Substitutions in an antibody against an HTH arsR-type protein

The target was an HTH arsR-type domain-containing protein, or possibly one domain of it: MFRLLIKVGPEGMLAGEIGDALGVKQNTMSANLSVLTHAGLIRNLREGRSIRYFADMDGVRVLLQFLMEDCCGGRKEMCQPIIEEIACAC

The starting antibody Fv, numbered sequentially along each chain: VH: EVKLEESGGGLVQPGGSMKLSCAASGFTFSKVSMDWVRQSPEKGLEWVAEIFSKSKNYAIHYAESVKGRFTVSRDDSKSSVYLQMNSLRAEDTGIYYCSGITLQYWGQGTLVTVSA VL: QVVLTQSPGIMSASPGEKVTITCSASSSVDEMYWFQQKPGTSPKLWIYSTSNLMSGVPARFRGSGSGTSYSLTISRMEAEDAATYYCQQNGYDYITFGGGTKLEIK

A model of the two together, with the target as the first chain:
Amino acid sequence: MFRLLIKVGPEGMLAGEIGDALGVKQNTMSANLSVLTHAGLIRNLREGRSIRYFADMDGVRVLLQFLMEDCCGGRKEMCQPIIEEIACAC
Amino acid sequence: EVKLEESGGGLVQPGGSMKLSCAASGFTFSKVSMDWVRQSPEKGLEWVAEIFSKSKNYAIHYAESVKGRFTVSRDDSKSSVYLQMNSLRAEDTGIYYCSGITLQYWGQGTLVTVSA
Amino acid sequence: QVVLTQSPGIMSASPGEKVTITCSASSSVDEMYWFQQKPGTSPKLWIYSTSNLMSGVPARFRGSGSGTSYSLTISRMEAEDAATYYCQQNGYDYITFGGGTKLEIK
Repeated sequence: MFRLLIKVGPEGMLAGEIGDALGVKQNTMSANLSVLTHAGLIRNLREGRSIRYFADMDGVRVLLQFLMEDCCGGRKEMCQPIIEEIACAC
Repeated sequence: EVKLEESGGGLVQPGGSMKLSCAASGFTFSKVSMDWVRQSPEKGLEWVAEIFSKSKNYAIHYAESVKGRFTVSRDDSKSSVYLQMNSLRAEDTGIYYCSGITLQYWGQGTLVTVSA
Repeated sequence: QVVLTQSPGIMSASPGEKVTITCSASSSVDEMYWFQQKPGTSPKLWIYSTSNLMSGVPARFRGSGSGTSYSLTISRMEAEDAATYYCQQNGYDYITFGGGTKLEIK
């Protein structure tokens, strides 16, 4: 779900479009969208009667910063190679 | 990069007609709704019209102030949205913005002046 | 259709001052959107779904409210916050904006 929104880009997707692309029922999709929204990983904006969903890359950055804050535990040699590998994967 | 560029504005007399265009790039235009929003010193921002995507059967809605006089249309093959304005009035004067993807992206605007 | 009334129409604030801009709806709405506009530029979506900041919006901004009463708050005014702010709501088949609040720096 979240990776699908990243691939789509700036236009995002309607809830029905997400469900069709993933073959997921509305109840399951609503629960997953709620979790991702609460985690700050997606944005939702109203489009008429519908909601359009977007990946929130700032939310991803904040989440990664949070996870990495305590990951190293003062042992940068453990985390620094991982950080460098992720950054260079671009 | 999402880009929206309006064109077609200018000076027109009351009762006249004018057609605005908005060219879009940087996203899959056919998947999203598009809006026209205008701005004047007297009224500030005023929504004018919206046209939905093919998945919404190209549904169209107008502000009451323009209904029957303005026609919005789109051409997905040209990634463009249009506003045909007829029976223009002085109160239609303003900057007309093309906006898309739930009002997140805006063009620079095109000035429409309706004056005798 | 829902009419949005913003208050005040114009206000000034000194650096560091708390600023509150209000938006009243003529009938209940589910959520509110806020736009910032500086002279010579297009409006920018600033706050979505009542309380969520768009990317790049400073954390000193806060959106709140429900029903017919909504507000935008700046905890400490900065010179760069001088702009006109518009509230906006989505109706089923229409969109309305507030009249705007021009916020000036003293």

All structures and binding effects described here came from predictions, not measurements.

The first variant was VH Y105N + VL Y48F + VL Y92S. VH Tyr105 in CDR-H3 grazed the target's Pro10, framework VL Tyr48 lay against its Arg43 and Leu45, and VL Tyr92 in CDR-L3 hydrogen-bonded to its Arg49. Predicted binding regressed from the starting design, which remained the baseline. The complex could not be modelled reliably, so no single tyrosine could be blamed.

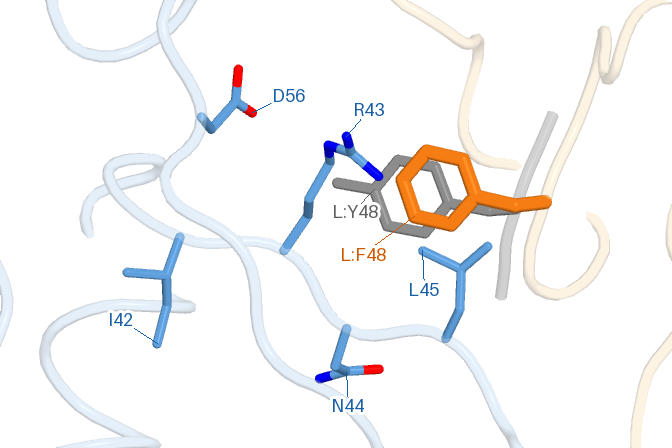
VL Y48F near target Arg43 and Leu45, with the old side chain gray, the new one orange and target residues blue. Dashes in these pictures mark polar contacts in a single prediction; only those that persist from model to model count as bonds in the text.

VH S55F replaced a CDR-H2 serine that brushed the target's Leu14 and Glu17. Affinity probably sank far below the baseline, and the model found no dependable binding position. A rigid, greasy ring may have been a poor neighbor for the charged glutamate.

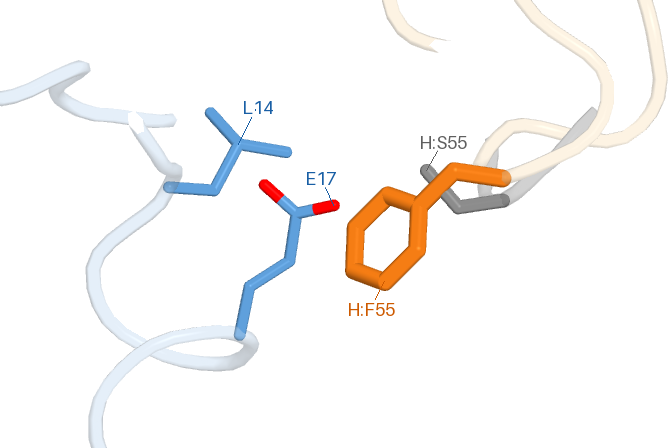
VH S55F beside target Leu14 and Glu17.

Next came VH I101G + VL S49R + VL S55G. VH Ile101 in CDR-H3 nestled against target Pro10, Glu11 and Phe54. In CDR-L2, VL Ser49 hydrogen-bonded to the target's Asn44 backbone, and VL Ser55 to its Asp58. Computed binding was much weaker, with the docking uncertain. The glycines removed a hydrophobic side chain and a hydrogen-bonding one, and either loss could have mattered.

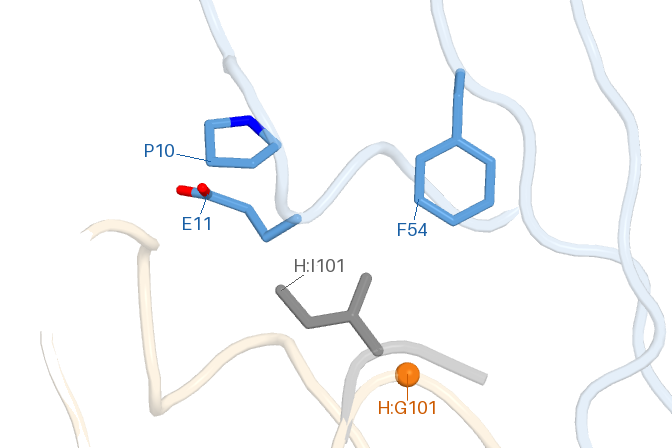
VH I101G, overlaid on the earlier pose, with target Pro10, Glu11 and Phe54.

VH S33D + VL Y33S + VL Y48S altered a CDR-H1 serine hydrogen-bonded to target Glu47 and both VL tyrosines covering target Leu45. VL Tyr33, in CDR-L1, also bonded to the target's Arg46 backbone. The predicted interaction suffered badly, and no trustworthy complex emerged. Placing one acid beside another while uncovering the leucine was a plausible cause.

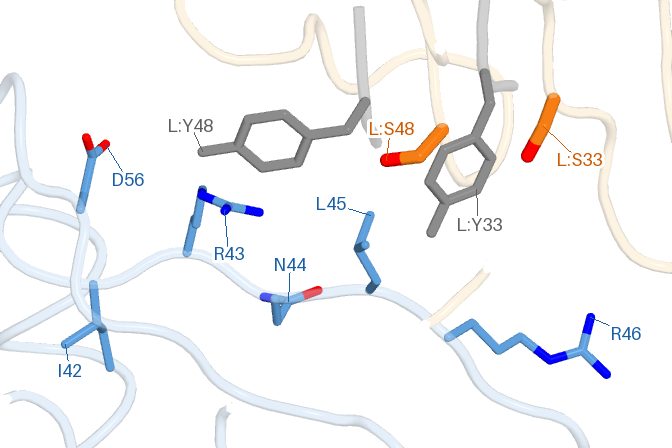
VL Y48S and VL Y33S near target Arg43, Leu45 and Arg46.

VH S55R + VH L103R + VL G91Y changed the serine near target Leu14 and Glu17, plus CDR-H3 and CDR-L3 residues with no steady contacts. The prediction was an improvement, and this became the baseline. VH Arg55 lay along target Gly16 and Glu17, hydrogen-bonded to the Gly16 backbone and formed a salt bridge with Asp20. The other new residues only skimmed target Arg46. Elsewhere, VL Asp93 gained a salt bridge with target Arg49, while VL Ser49 lost its hydrogen bond. A long, positive side chain reaching an acidic helix was the likeliest benefit, though it was not tested alone.

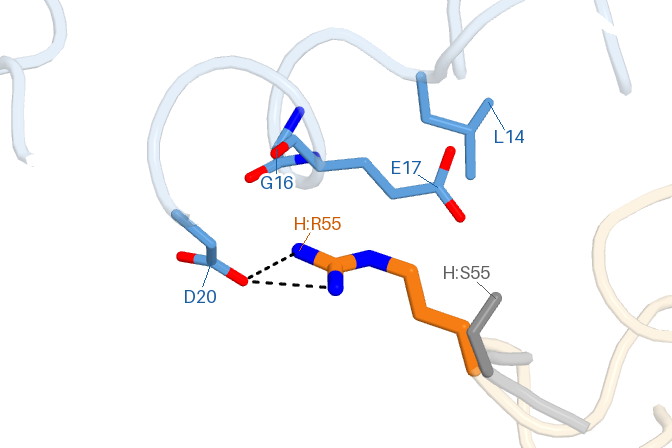
VH S55R with target Gly16, Glu17 and Asp20.

In VH S33A + VL S49K, the VH serine had bonded to target Glu47 through both side chain and backbone, while the VL serine now only brushed target Asn44. Predicted affinity rose, and both substitutions joined the baseline. VH Ala33 gave up the side-chain bond but kept the backbone bond and close fit, suggesting that the hydroxyl was dispensable. VL Lys49 reached Asn44, lying against it and adding a hydrogen bond, although VL Tyr33 lost its bond to the target's Arg46 backbone.

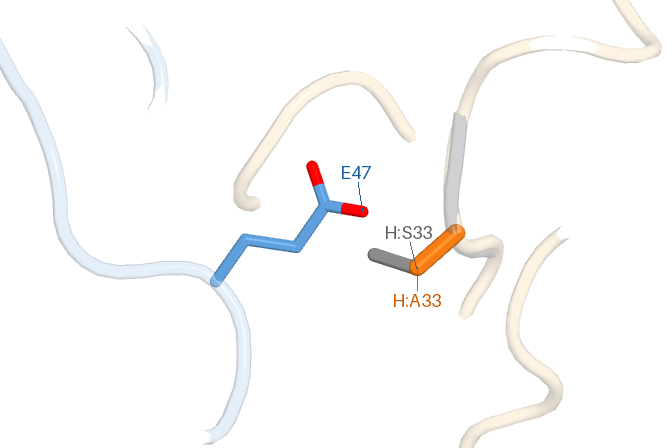
VH S33A beside target Glu47.

VH V32W + VH R55L replaced a CDR-H1 valine resting on target Glu11 and the arginine paired with target Asp20. Computed binding was far weaker, with no reliable placement. Leucine could not supply the salt bridge, and tryptophan may have been too large for the valine's space.

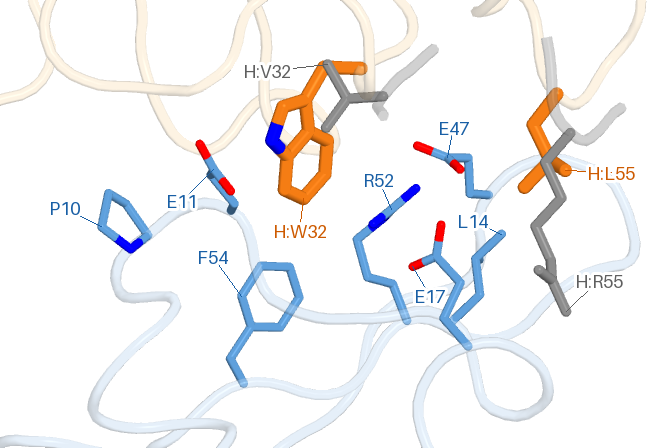
VH V32W and VH R55L with target residues including Glu11, Glu17 and Arg52.

VH F27Y + VL S55D + VL N90R involved a CDR-H1 phenylalanine against target Glu11, the serine bonded to target Asp58, and a CDR-L3 asparagine bonded to target Arg46. The modelled interaction suffered. VH Tyr27 kept the Glu11 contact, but VL Asp55 sat near the target's Asp56 and Asp58, where repulsion was likely. VL Arg90 traded Arg46 for contact with target Gly48, perhaps also avoiding a like charge.

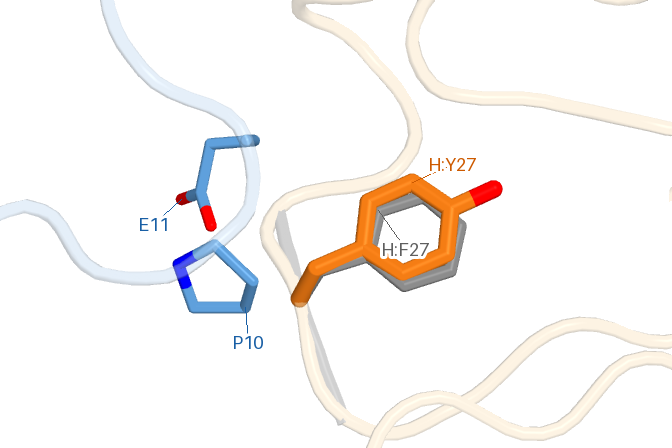
VH F27Y near target Pro10 and Glu11.

The next variant was VH K31N + VL K49V + VL N90W. VH Lys31 in CDR-H1 made a backbone hydrogen bond to target Arg52, while VL Lys49 and VL Asn90 bonded to target Asn44 and Arg46. Predicted binding regressed sharply, leaving the arrangement unresolved. A backbone bond can survive substitution, so the two hydrophobic VL replacements were the more obvious suspects.

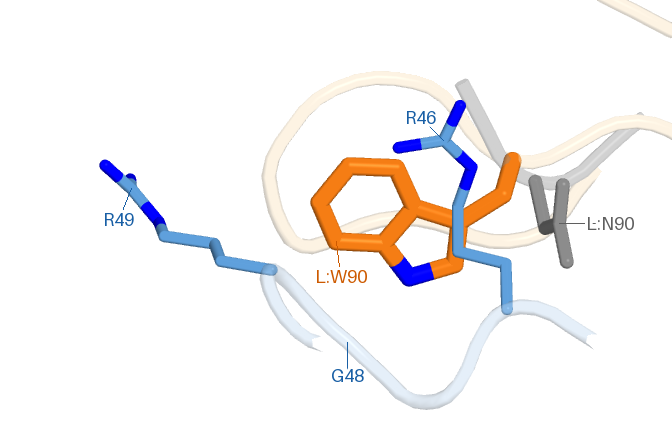
VL N90W with target Arg46, Gly48 and Arg49.

VH F27Y + VL D30Y + VL Y33F changed the rings against target Glu11 and Leu45, along with a CDR-L1 aspartate salt-bridged to target Arg46. Affinity probably fell below the baseline. Both rings kept their contacts, but VL Tyr30 found no steady partner, and VL Glu31 and VL Asn90 also let go of Arg46. Despite a new backbone bond from VL Tyr91, weakening the polar cluster around that arginine probably explained the drop.

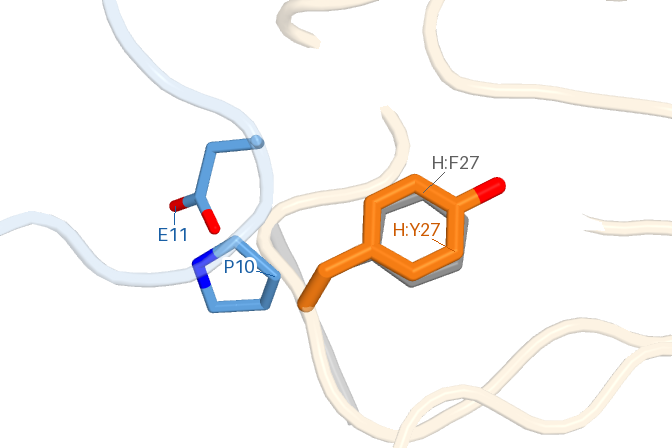
VH F27Y alongside target Pro10 and Glu11.

VH F52K replaced the CDR-H2 ring lying over target Glu47 and Gly48. Binding was computed to be weaker. The lysine made only glancing contact, with no salt bridge to Glu47, and VH Ala33 lost its hold on that residue. A few new VL contacts did not compensate. This spot apparently valued a flat surface more than an opposite charge.

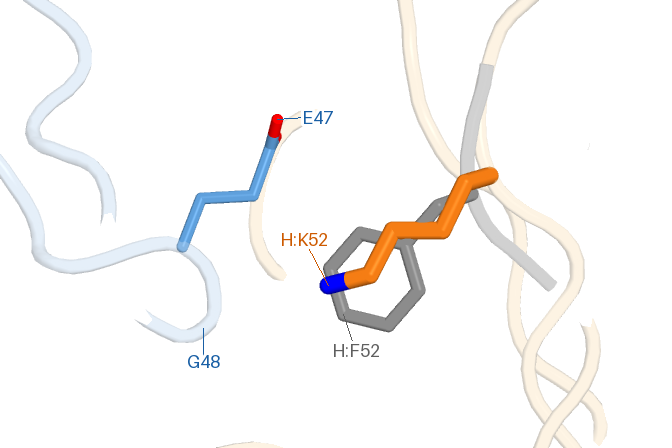
VH F52K beside target Glu47 and Gly48.

VL Y33H changed the CDR-L1 tyrosine resting on target Leu45. The predicted interaction benefited, and the histidine entered the baseline. It scarcely reached Leu45, so its own contacts did not explain the gain. VH Tyr105 now lay against target Pro10, and VL Asn90 exchanged packing against target Arg46 for a hydrogen bond to its backbone. The smaller ring may have let the interface settle differently.

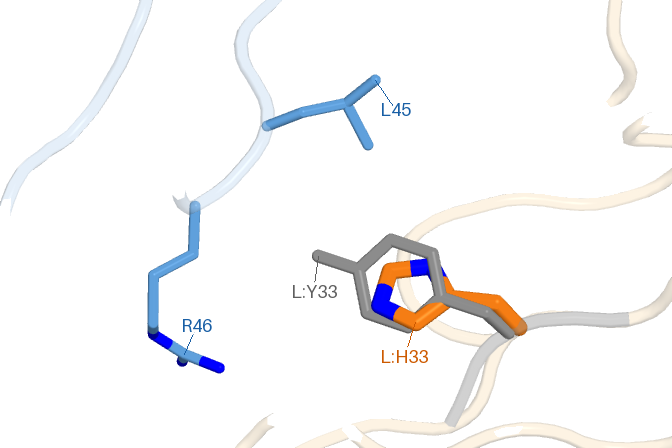
VL Y33H near target Leu45 and Arg46.

VH K56S + VL D30Q + VL K49S replaced a CDR-H2 lysine bonded to target Ser50, the aspartate paired with target Arg46, and the lysine bonded to target Asn44. Predicted binding fell well short of the baseline. VH Ser56 and VL Gln30 made no lasting contacts, VL Ser49 only grazed the target, and VL Glu31 again lost its salt bridge. Shorter reach and lost charge probably both contributed.

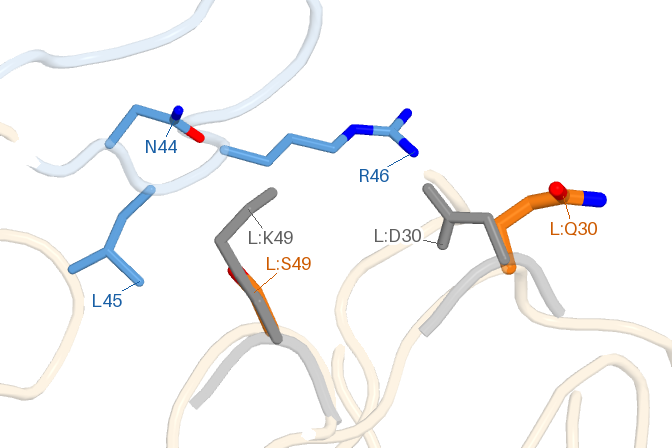
VL K49S and VL D30Q with target Asn44, Leu45 and Arg46.

VH K56F + VH R103H + VL D30S changed the same partners of target Ser50 and Arg46, plus the CDR-H3 arginine skimming Arg46. Affinity probably dropped far below the baseline, and the binding position was uncertain. Every variant lacking VL Asp30 had fared worse, consistent with a useful salt bridge, though each carried other substitutions.

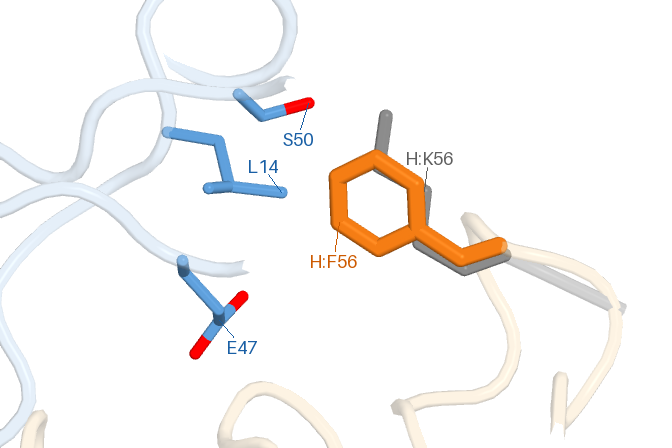
VH K56F, overlaid on the earlier pose, with target Leu14, Glu47 and Ser50.

In VH Q104L + VL N90S + VL Y91T, the original CDR-H3 glutamine had bonded to target Arg43 and touched Leu45. VL Asn90 had hydrogen-bonded to target Arg46, which VL Tyr91 brushed. Computed binding weakened. VH Leu104 lay against target Leu45 and Phe54 but could not bond to Arg43, VL Ser90 hardly reached Arg46, and VL Thr91 had no steady contact. The added hydrophobic contact seemingly did not repay the lost hydrogen bonds.

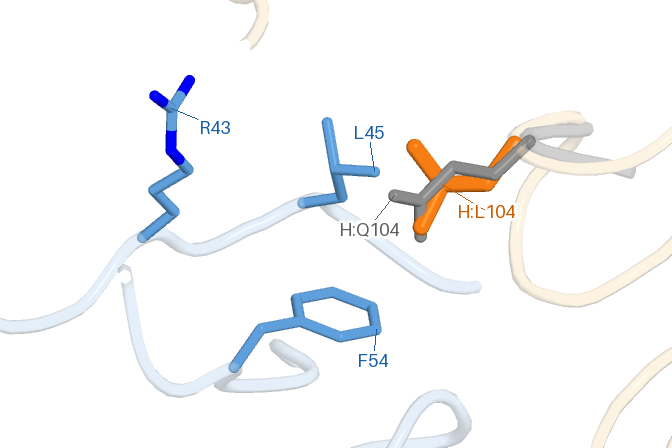
VH Q104L with target Arg43, Leu45 and Phe54.

VH V32Y + VH I101H + VL D93Y replaced the valine against target Glu11 and Arg52, the isoleucine against target Pro10, Glu11 and Phe54, and the CDR-L3 aspartate paired with target Arg49. The predicted interaction suffered heavily, with no credible docking. Crowding near Glu11 or the missing acid could have been responsible.

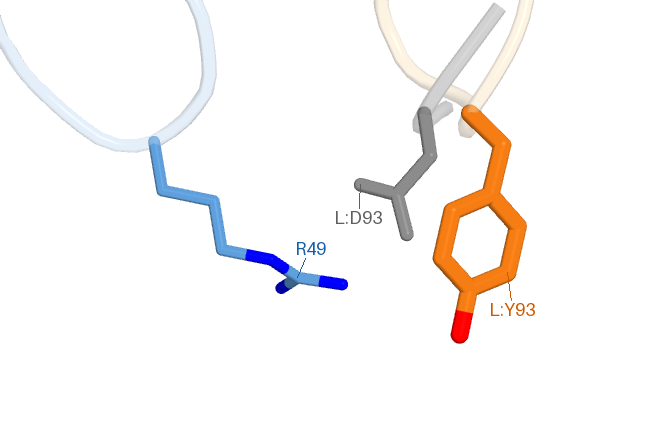
VL D93Y, overlaid on the earlier pose, with target Arg49.

VH V32Y + VH R55S changed that valine again, along with the arginine bridging to target Asp20. Predicted binding regressed steeply, and the complex could not be placed reliably. The starting design had docked with VH Ser55, which cast suspicion on the tyrosine. Every aromatic tried at VH position 32 had accompanied a large loss, although never alone.

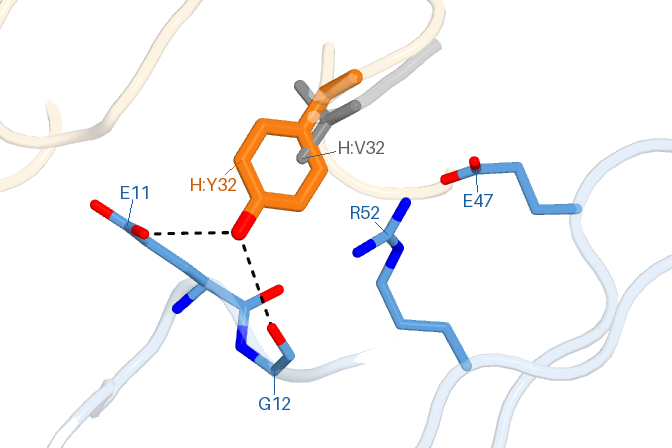
VH V32Y with target Glu11, Glu47 and Arg52.

The best design carried VH S33A + VH S55R + VH L103R + VL Y33H + VL S49K + VL G91Y. It was predicted to bind far better than the starting antibody, with a confidently modelled interface: VH: EVKLEESGGGLVQPGGSMKLSCAASGFTFSKVAMDWVRQSPEKGLEWVAEIFSKRKNYAIHYAESVKGRFTVSRDDSKSSVYLQMNSLRAEDTGIYYCSGITRQYWGQGTLVTVSA VL: QVVLTQSPGIMSASPGEKVTITCSASSSVDEMHWFQQKPGTSPKLWIYKTSNLMSGVPARFRGSGSGTSYSLTISRMEAEDAATYYCQQNYYDYITFGGGTKLEIK

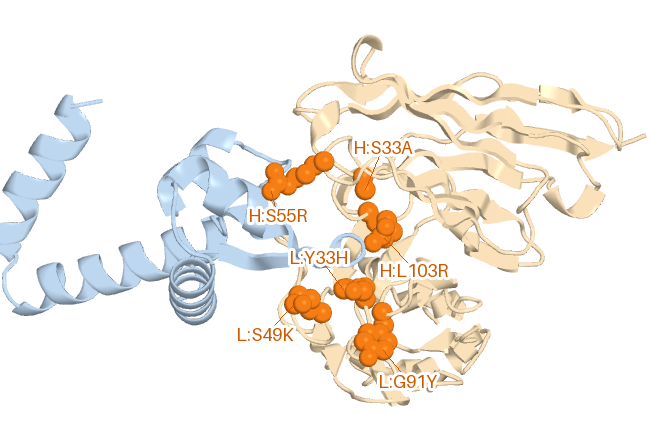
The final complex, with the target pale blue, the antibody pale orange and the substituted side chains as orange spheres.

Overall, the predictions favored matching the target's charges: VH Arg55 for its Asp20, VL Asp30 and VL Glu31 for its Arg46, and VL Asp93 for its Arg49. They favored polar side chains with enough reach at VL Lys49, VL Asn90, VH Lys56 and VH Gln104, facing target Asn44, Arg46, Ser50 and Arg43 respectively. Close packing came from compact VH Val32 and VH Ile101 around target Glu11, small VH Ala33 and flat VH Phe52 at target Glu47, and VL Tyr48 over target Leu45.

The clearest single-substitution preferences were for histidine over tyrosine at VL 33, against phenylalanine at VH 55 and against lysine at VH 52. With less certainty, since the substitutions came in groups, the predictions also disfavored large rings at VH 32, acids facing target Glu47 or Asp58, and stripping away the partners of target Arg46.